# A helical minibinder against a MIP18 family-like domain

The starting design is a 91-residue helical minibinder that lays its fourth helix across a MIP18 family-like domain-containing protein from the Terrabacteria group.

Target sequence: MSEETQSPAAAPENAELPTKEQILEALKVVKDPEIPINVVDLGLIYNVDVKPNGIVDIDMTLTAIGCPVQDMIKADAELAVMRVPGVKGVNVDFVWSPPWTPAKMSEEGKKQMRMFGFNV

Starting design: SRRTLREAKRFLEALQRMLEDVNVRRGLRLIRRVERFLRRIRDRYGRNSLYRQARRDARRARRTGDREDVSAALIIMTVFLMFLIFEIEQQ

Backbone model:
Amino acid sequence: MSEETQSPAAAPENAELPTKEQILEALKVVKDPEIPINVVDLGLIYNVDVKPNGIVDIDMTLTAIGCPVQDMIKADAELAVMRVPGVKGVNVDFVWSPPWTPAKMSEEGKKQMRMFGFNV
Amino acid sequence: SRRTLREAKRFLEALQRMLEDVNVRRGLRLIRRVERFLRRIRDRYGRNSLYRQARRDARRARRTGDREDVSAALIIMTVFLMFLIFEIEQQ
Repeated sequence: MSEETQSPAAAPENAELPTKEQILEALKVVKDPEIPINVVDLGLIYNVDVKPNGIVDIDMTLTAIGCPVQDMIKADAELAVMRVPGVKGVNVDFVWSPPWTPAKMSEEGKKQMRMFGFNV
Repeated sequence: SRRTLREAKRFLEALQRMLEDVNVRRGLRLIRRVERFLRRIRDRYGRNSLYRQARRDARRARRTGDREDVSAALIIMTVFLMFLIFEIEQQ
């Protein structure tokens, strides 16, 4: 009865599992309500863990503590990730360490800062 | 300038504390103080889109006195100051 604990030959090389890249790309539709830049380019996504059972765990932060929109951002992220083929469930956890700073922004996020009129 | 950076950090801290539990009267007073700071940097940032949004939201908050409008002004001011501080510290 322990045969099912090892089935590497039964899985077609993660054909059903999403990649971290697919999850991050899906998250780009989610914008911070305070800063009009998506959560990925803001650098708010600290970790993405795609489990073999298709559950995706996401650690993310926010730009401001005590923001009443945590539930809205979490719901938006969960909906966006649930649309990715192969995703069976999504858990979004808020983390506060390290504290977010604009230094965590991607180069695309910094290009958006330049479009706002900052010299960065 | 180092004075601008220090002032921006002081206002950022005050704005972040206010956003934890917004009080309309105290929020409006803070908005007016931040507006005074924004006017002093207008020559360099007057065309910046977040600067302009902060000025527009501040005017609306003062006109209406609604909690939502006060909160919106506090938020965009926070965003602008975070980016301003980041810009200055990169130089």

Along helix 4, binder Ile75 and Val79 meet target Glu34 and Ile35, and binder Met82 lies against target Trp100. Binder Phe80, Phe83, Phe86 and Glu87 cover a largely hydrophobic surface that includes target Pro102, Met113, Phe118 and Val120. Beside them, binder Tyr45, Asn48, Ser49 and Leu50, around the turn into helix 3, meet the target from Phe116 to Phe118.

All the structures and binding effects here come from computation rather than measurement. Each round is compared with the parent, meaning the best design up to that point.

## The turn into helix 3 and the far end of helix 4

In the presence of p.Ser49Asp + p.Phe86His, round 1, predicted binding appears greatly diminished. In the parent, binder Ser49 makes a main-chain hydrogen bond with target Phe116, and binder Phe86 rests on target Pro102, Ala103, Met113 and Val120. The variant cannot be placed reliably on the target. Both substitutions bring polarity to a greasy surface, which may be the trouble, but their effects cannot be separated.

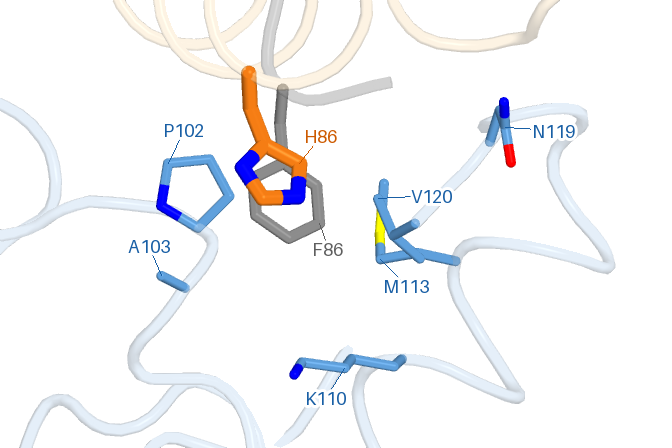
The p.Phe86His substitution, old side chain in gray and new in orange, with target residues including Pro102, Ala103, Met113 and Val120 in blue. Throughout, dashed lines are the polar contacts of just the one model drawn; some don't hold up in repeat predictions, and the text doesn't count them.

In silico, round 2's p.Asn48Tyr + p.Phe86Tyr should lower affinity sharply. Binder Asn48 normally hydrogen-bonds to the backbone of target Phe116 while nestling against Gly117 and Phe118. A bulky tyrosine would probably struggle to reproduce that geometry, whereas binder position 86 gains only a hydroxyl. With no dependable model of the complex, this round cannot assign the blame.

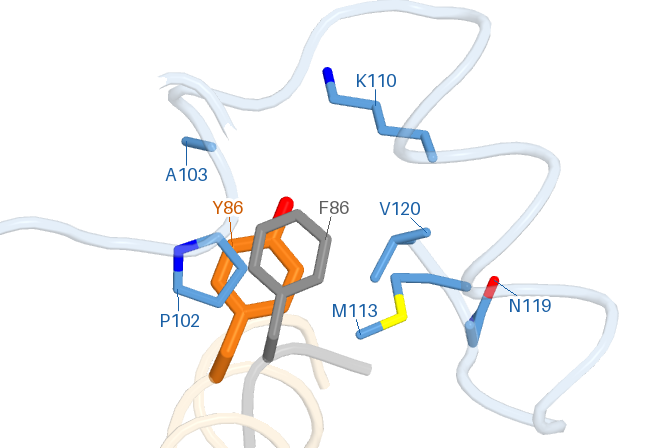
The p.Phe86Tyr substitution beside target Pro102, Ala103, Lys110 and Val120.

Next to the parent, the p.Leu50Gly variant of round 3 is predicted to bind far worse. Binder Leu50 leans on target Phe116 in the parent, and without it no convincing binding mode emerges. Glycine removes the hydrophobic side chain and may also loosen the start of helix 3.

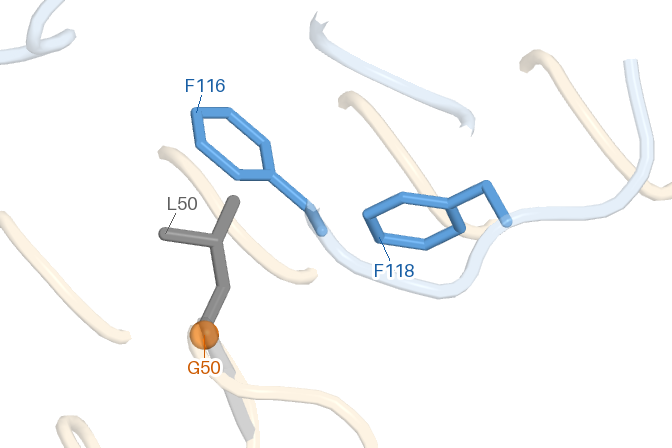
The p.Leu50Gly variant superposed on the parent's pose, with target Phe116 and Phe118.

Round 4 is p.Glu87Gly: a much worse binder, by prediction. Binder Glu87 runs along target Phe118, Asn119 and Val120 and hydrogen-bonds to the Asn119 backbone. The variant's placement is uncertain, but glycine has no side chain to do that work, and it is a poor helix former besides.

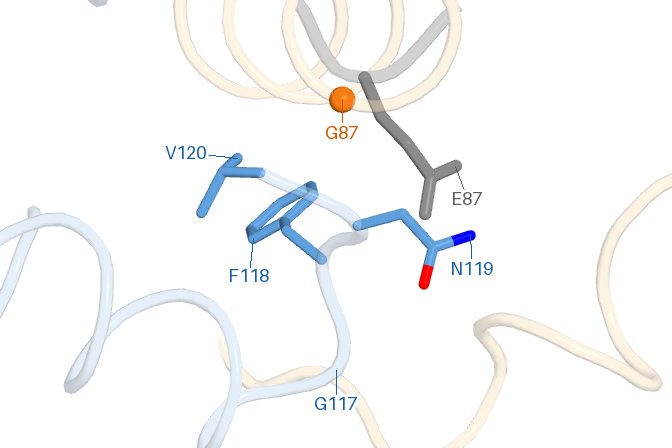
The p.Glu87Gly substitution alongside target Gly117, Phe118, Asn119 and Val120.

Following p.Asn48Tyr + p.Phe86Ile in round 5, the modelled complex shows severely impaired binding, with no trustworthy arrangement of the chains. The binder again gives up the amide that bonds to target Phe116, and now also trades the flat ring over target Pro102 for a shorter, branched side chain. Either could be costly.

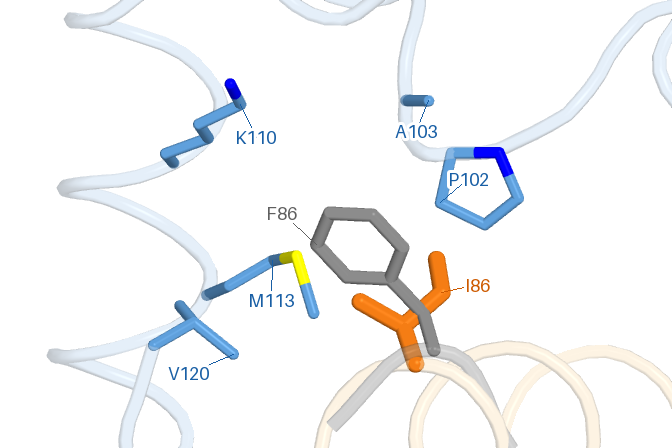
The p.Phe86Ile substitution overlaid on the parent's pose, near target Pro102, Ala103, Met113 and Val120.

In this model, round 6's p.Phe83Ile appears to leave the binder better at binding the target. Binder Phe83 touches target Pro102, Met105, Met113, Phe116 and Phe118, and isoleucine keeps only Pro102, Met113 and Phe118. Elsewhere, binder Leu19 reaches target Ile65, binder Asn48 gains a hydrogen bond to the backbone of target Gly117, and binder Ser49 settles against target Phe116. Binder Leu50 and Phe86 let go of target Phe116 and Met113, respectively. My reading is that a smaller, still hydrophobic side chain lets the surrounding interface seat better. This variant becomes the parent.

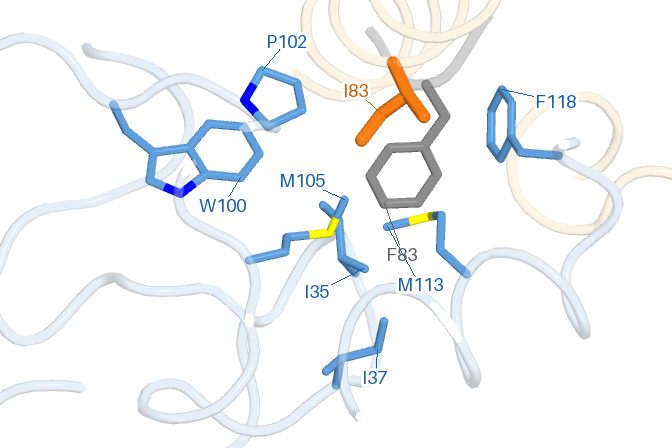
The p.Phe83Ile substitution among target residues including Pro102, Met105, Met113 and Phe118.

## Along helix 4 and out to the rim

In the presence of p.Val79Arg + p.Phe86Ile, round 7, computed binding appears much weaker. The parent has binder Val79 against target Ile35 and binder Phe86 against target Pro102, Ala103 and Val120, while the variant has no well-defined position. A long, charged arginine seems ill suited to a small hydrophobic contact, though losing the ring at binder position 86 may matter as much.

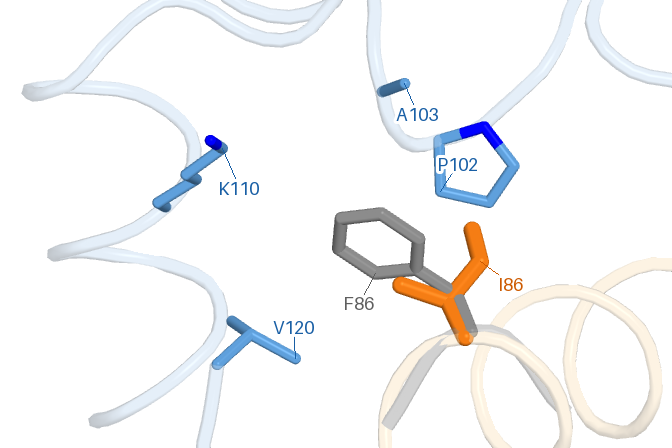
The p.Phe86Ile substitution superposed on the parent's pose, with target Pro102, Ala103, Lys110 and Val120.

In silico, p.Asn48Leu + p.Leu84Tyr in round 8 should reduce affinity substantially. Binder Leu48 still touches target Gly117 and Phe118, but cannot make asparagine's hydrogen bonds to the backbone of target Phe116 and Gly117. Binder Ser49 also loses its main-chain bond and binder Ile83 leaves target Pro102, although binder Tyr45 picks up target Phe118. Binder position 84 only grazes that ring, before and after. The lost hydrogen bonds are the likeliest explanation, but I cannot exclude a cost from the new tyrosine.

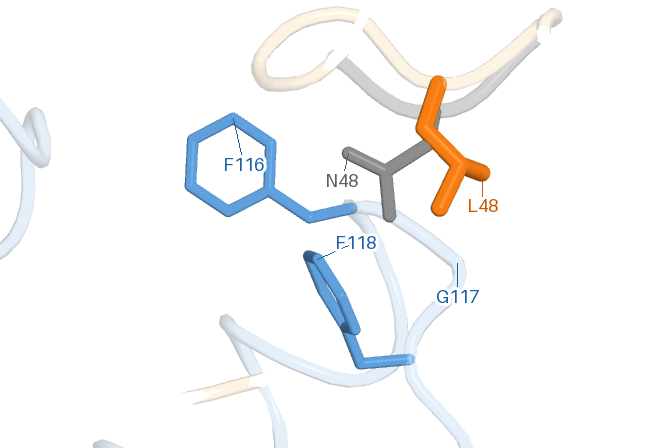
The p.Asn48Leu substitution next to target Phe116, Gly117 and Phe118.

Compared with the parent, round 9's p.Leu84Asp variant is expected to bind far worse. Aspartate, like leucine, hardly reaches target Phe118, yet the binder shifts, and its Leu19 and Ile75 lose target Ile65 and Glu34, respectively. The local contact does not explain this. Perhaps the leucine supports the binder's own fold in a way that a charged residue with low helix propensity cannot.

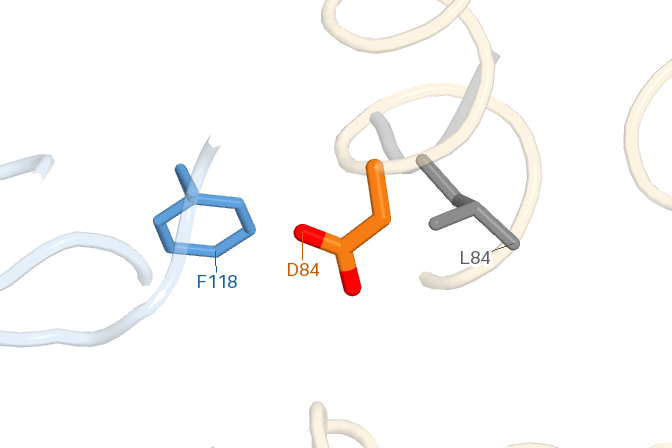
The p.Leu84Asp substitution near target Phe118, with the parent binder superposed on the new pose.

Round 10 is p.Glu20Met: essentially no change in predicted binding. This helix 1 position of the binder touches target Ile65 with either side chain. Presumably the aliphatic stem of glutamate serves about as well as methionine, and the parent is kept.

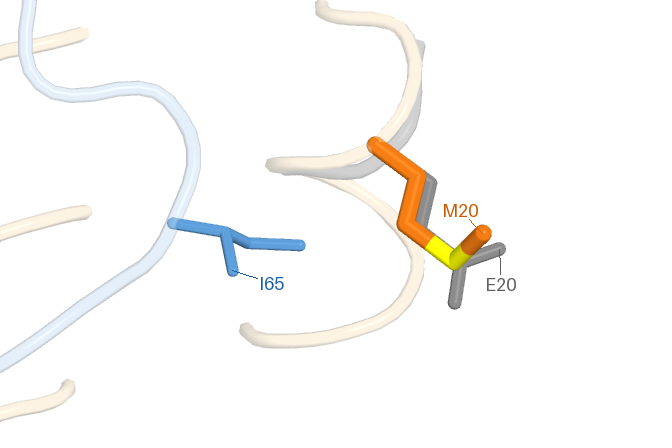
The p.Glu20Met substitution beside target Ile65.

Following p.Leu50Asn + p.Phe86His in round 11, the complex shows greatly impaired binding in the calculation. Binder Leu50 lies on target Phe118 in this parent, and binder Phe86 on target Pro102, Ala103 and Val120. The variant gives no reliable structure to inspect. Making both positions more polar probably suits those nonpolar partners badly, though each one's share is unknown.

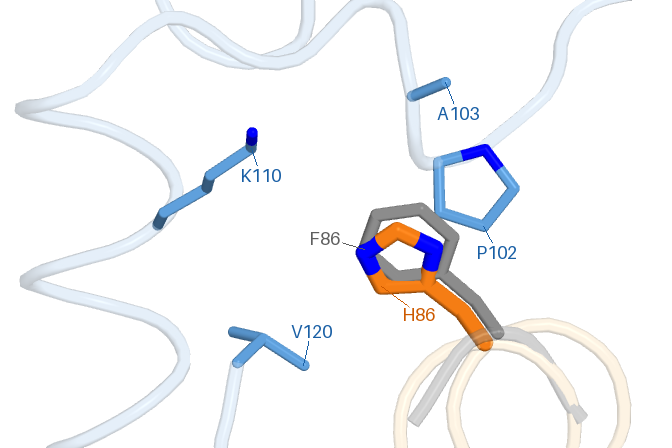
The p.Phe86His substitution overlaid on the parent's pose, with target Pro102, Ala103, Lys110 and Val120.

In this model, round 12's p.Met82Trp + p.Gln90Ile appears to leave the binder much worse at binding. In the parent, binder Met82 fits against target Trp100 and Pro102, while binder Gln90 just brushes target Asn119 and Val120. A rigid indole may crowd a site that accommodates flexible methionine, but with paired substitutions and an unsettled pose, that remains conjecture.

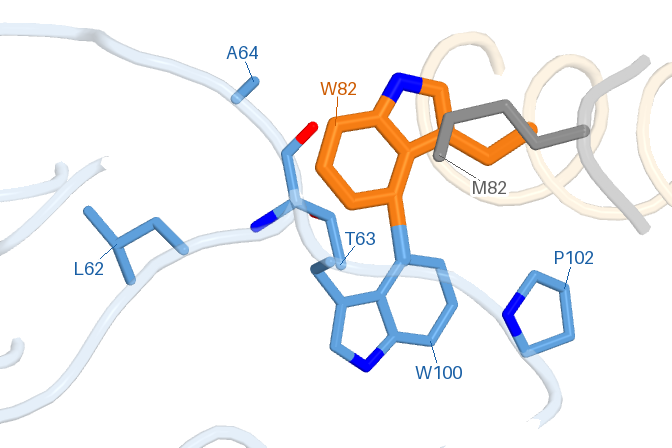
The p.Met82Trp substitution near target Leu62, Thr63, Ala64, Trp100 and Pro102.

With p.Ile83Val + p.Glu87Thr present in round 13, predicted binding appears markedly diminished. Binder Val83 keeps all of isoleucine's partners. Binder Thr87, however, touches only target Asn119, losing the hydrogen bond to its backbone and the contacts with target Phe118 and Val120. Binder Leu19 also slips off target Ile65. Taken with round 4, this suggests that binder position 87 needs glutamate's reach, although the valine may contribute.

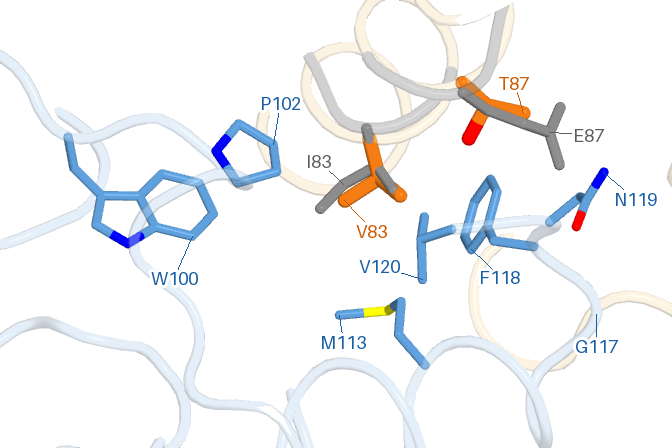
The p.Ile83Val + p.Glu87Thr substitutions with target Pro102, Met113, Phe118, Asn119 and Val120.

In silico, p.Phe86Tyr alone, round 14, should not appreciably alter affinity. The ring keeps target Pro102, Ala103 and Val120, and the tyrosine adds a hydrogen bond to target Lys110, which may do little more than replace bonds to water. The substitution is not carried forward. Its tolerance here points toward p.Asn48Tyr as the problem in round 2, although the parent was different there.

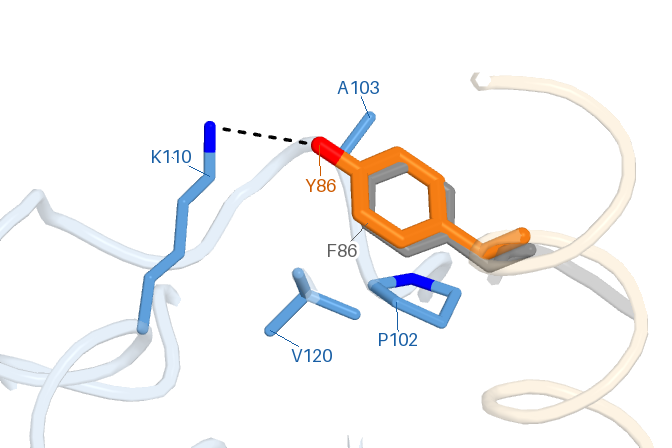
The p.Phe86Tyr substitution against target Pro102, Ala103, Lys110 and Val120.

## Around target Glu34 and Ile35

Next to the parent, the p.Leu50Val + p.Ile75Arg variant of round 15 is predicted to bind better. Where binder Ile75 simply rests on target Glu34, arginine forms a salt bridge with it, extends along target Ala64, Gly66, Cys67 and Pro68, and hydrogen-bonds to the Gly66 backbone. Binder Val50 keeps target Phe118 and adds Ile35 and Phe116, and binder Val79 gains target Glu34 and Thr63. In exchange, target Phe116 loses its hydrogen bond from binder Asn48 and its packing against binder Ser49.

A long, positive side chain is a natural match for a carboxylate beside an accessible loop backbone, but the valine gains contacts too, so the credit stays with the pair. Both join Ile83 in the new parent.

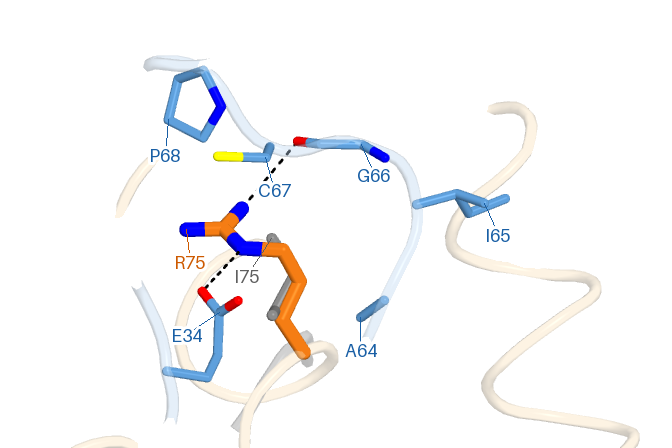
The p.Ile75Arg substitution with target Glu34 and the loop from Ala64 to Pro68.

Round 16 is p.Ile76Ser: a far worse binder in the model. Binder Ile76 sits against target Glu34, which serine scarcely reaches. The changes spread, as binder Val50 loses target Ile35 and Phe116, and binder Asn48 loses its hydrogen bond to target Gly117. I infer that isoleucine's bulk helps hold the turn into helix 3 in position.

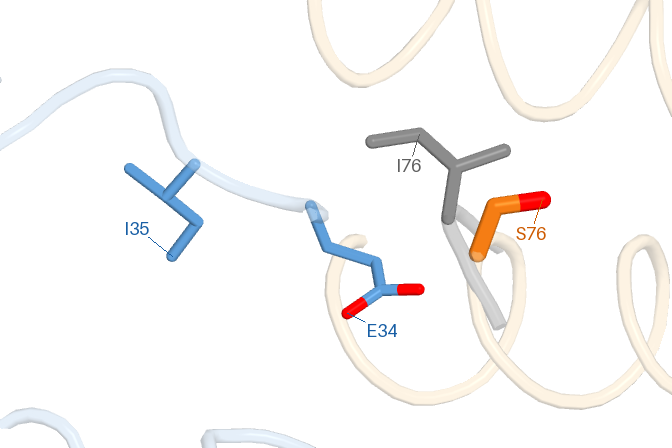
The p.Ile76Ser substitution beside target Glu34 and Ile35.

Following p.Ile76Val + p.Phe86Ala in round 17, the computed complex shows heavily impaired binding. Binder Val76 still touches target Glu34, but binder Ala86 retains only target Pro102, giving up Ala103, Lys110 and Val120. Binder Val50 and Glu87 lose target Ile35 and Val120, respectively, while binder Ser49 regains its packing with target Phe116. The missing ring is the obvious suspect, although round 16 cautions that trimming binder position 76 could also cost something.

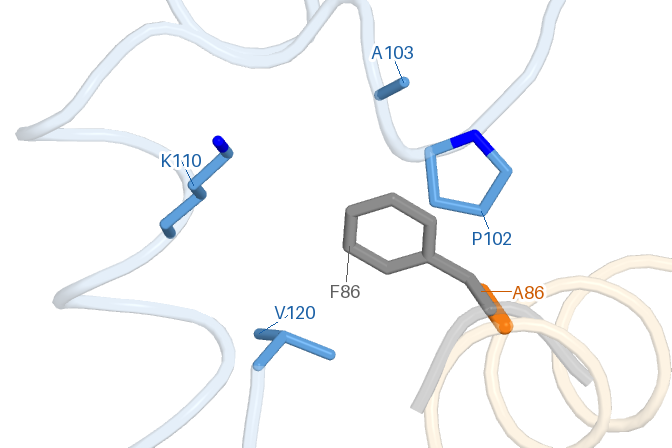
The p.Phe86Ala substitution with target Pro102, Ala103, Lys110 and Val120.

## The interface as a whole

The best design is that of round 15, which carries p.Leu50Val + p.Ile75Arg + p.Phe83Ile. It is predicted to bind far better than the start, and its interface is modelled with confidence.

Final design: SRRTLREAKRFLEALQRMLEDVNVRRGLRLIRRVERFLRRIRDRYGRNSVYRQARRDARRARRTGDREDVSAALRIMTVFLMILIFEIEQQ

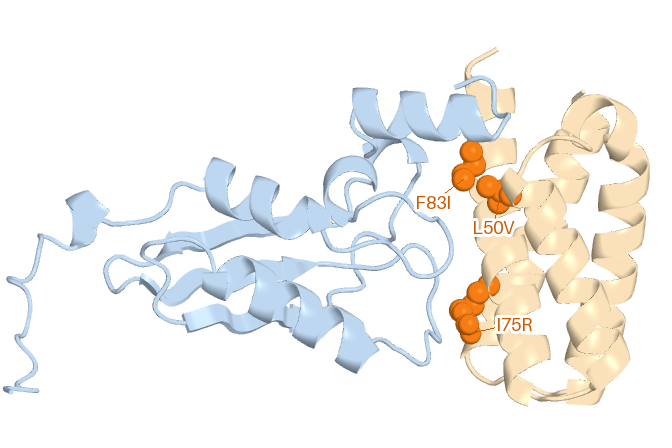
The whole final complex, with the target in pale blue, the binder in pale orange and the side chains that differ from the start as orange spheres.

The predictions favor a hydrophobic face on binder helix 4, with side chains sized to fit. That means binder Val79 against target Ile35, binder Met82 against target Trp100 and Pro102, and isoleucine in preference to phenylalanine at binder position 83, over target Met113 and Phe118. Binder position 86 accepts phenylalanine or tyrosine. Every variant with histidine, isoleucine or alanine there fares badly, though each also carries another substitution.

At the ends of this face, the models favor long polar side chains that reach the target's backbone: binder Glu87 to target Asn119, and binder Arg75, tested only together with Val50, to target Gly66, with a salt bridge to target Glu34. At the binder's turn, they favor keeping Asn48 and Ser49 hydrogen-bonded to the backbone of target Gly117 and Phe116, with an aliphatic residue at binder position 50.

They argue against glycine at binder positions 50 and 87, serine at 76 and aspartate at 84, even though that last position has little direct contact with the target. Arginine at binder position 79 and tryptophan at 82 also look unfavorable, on the weaker evidence of paired substitutions.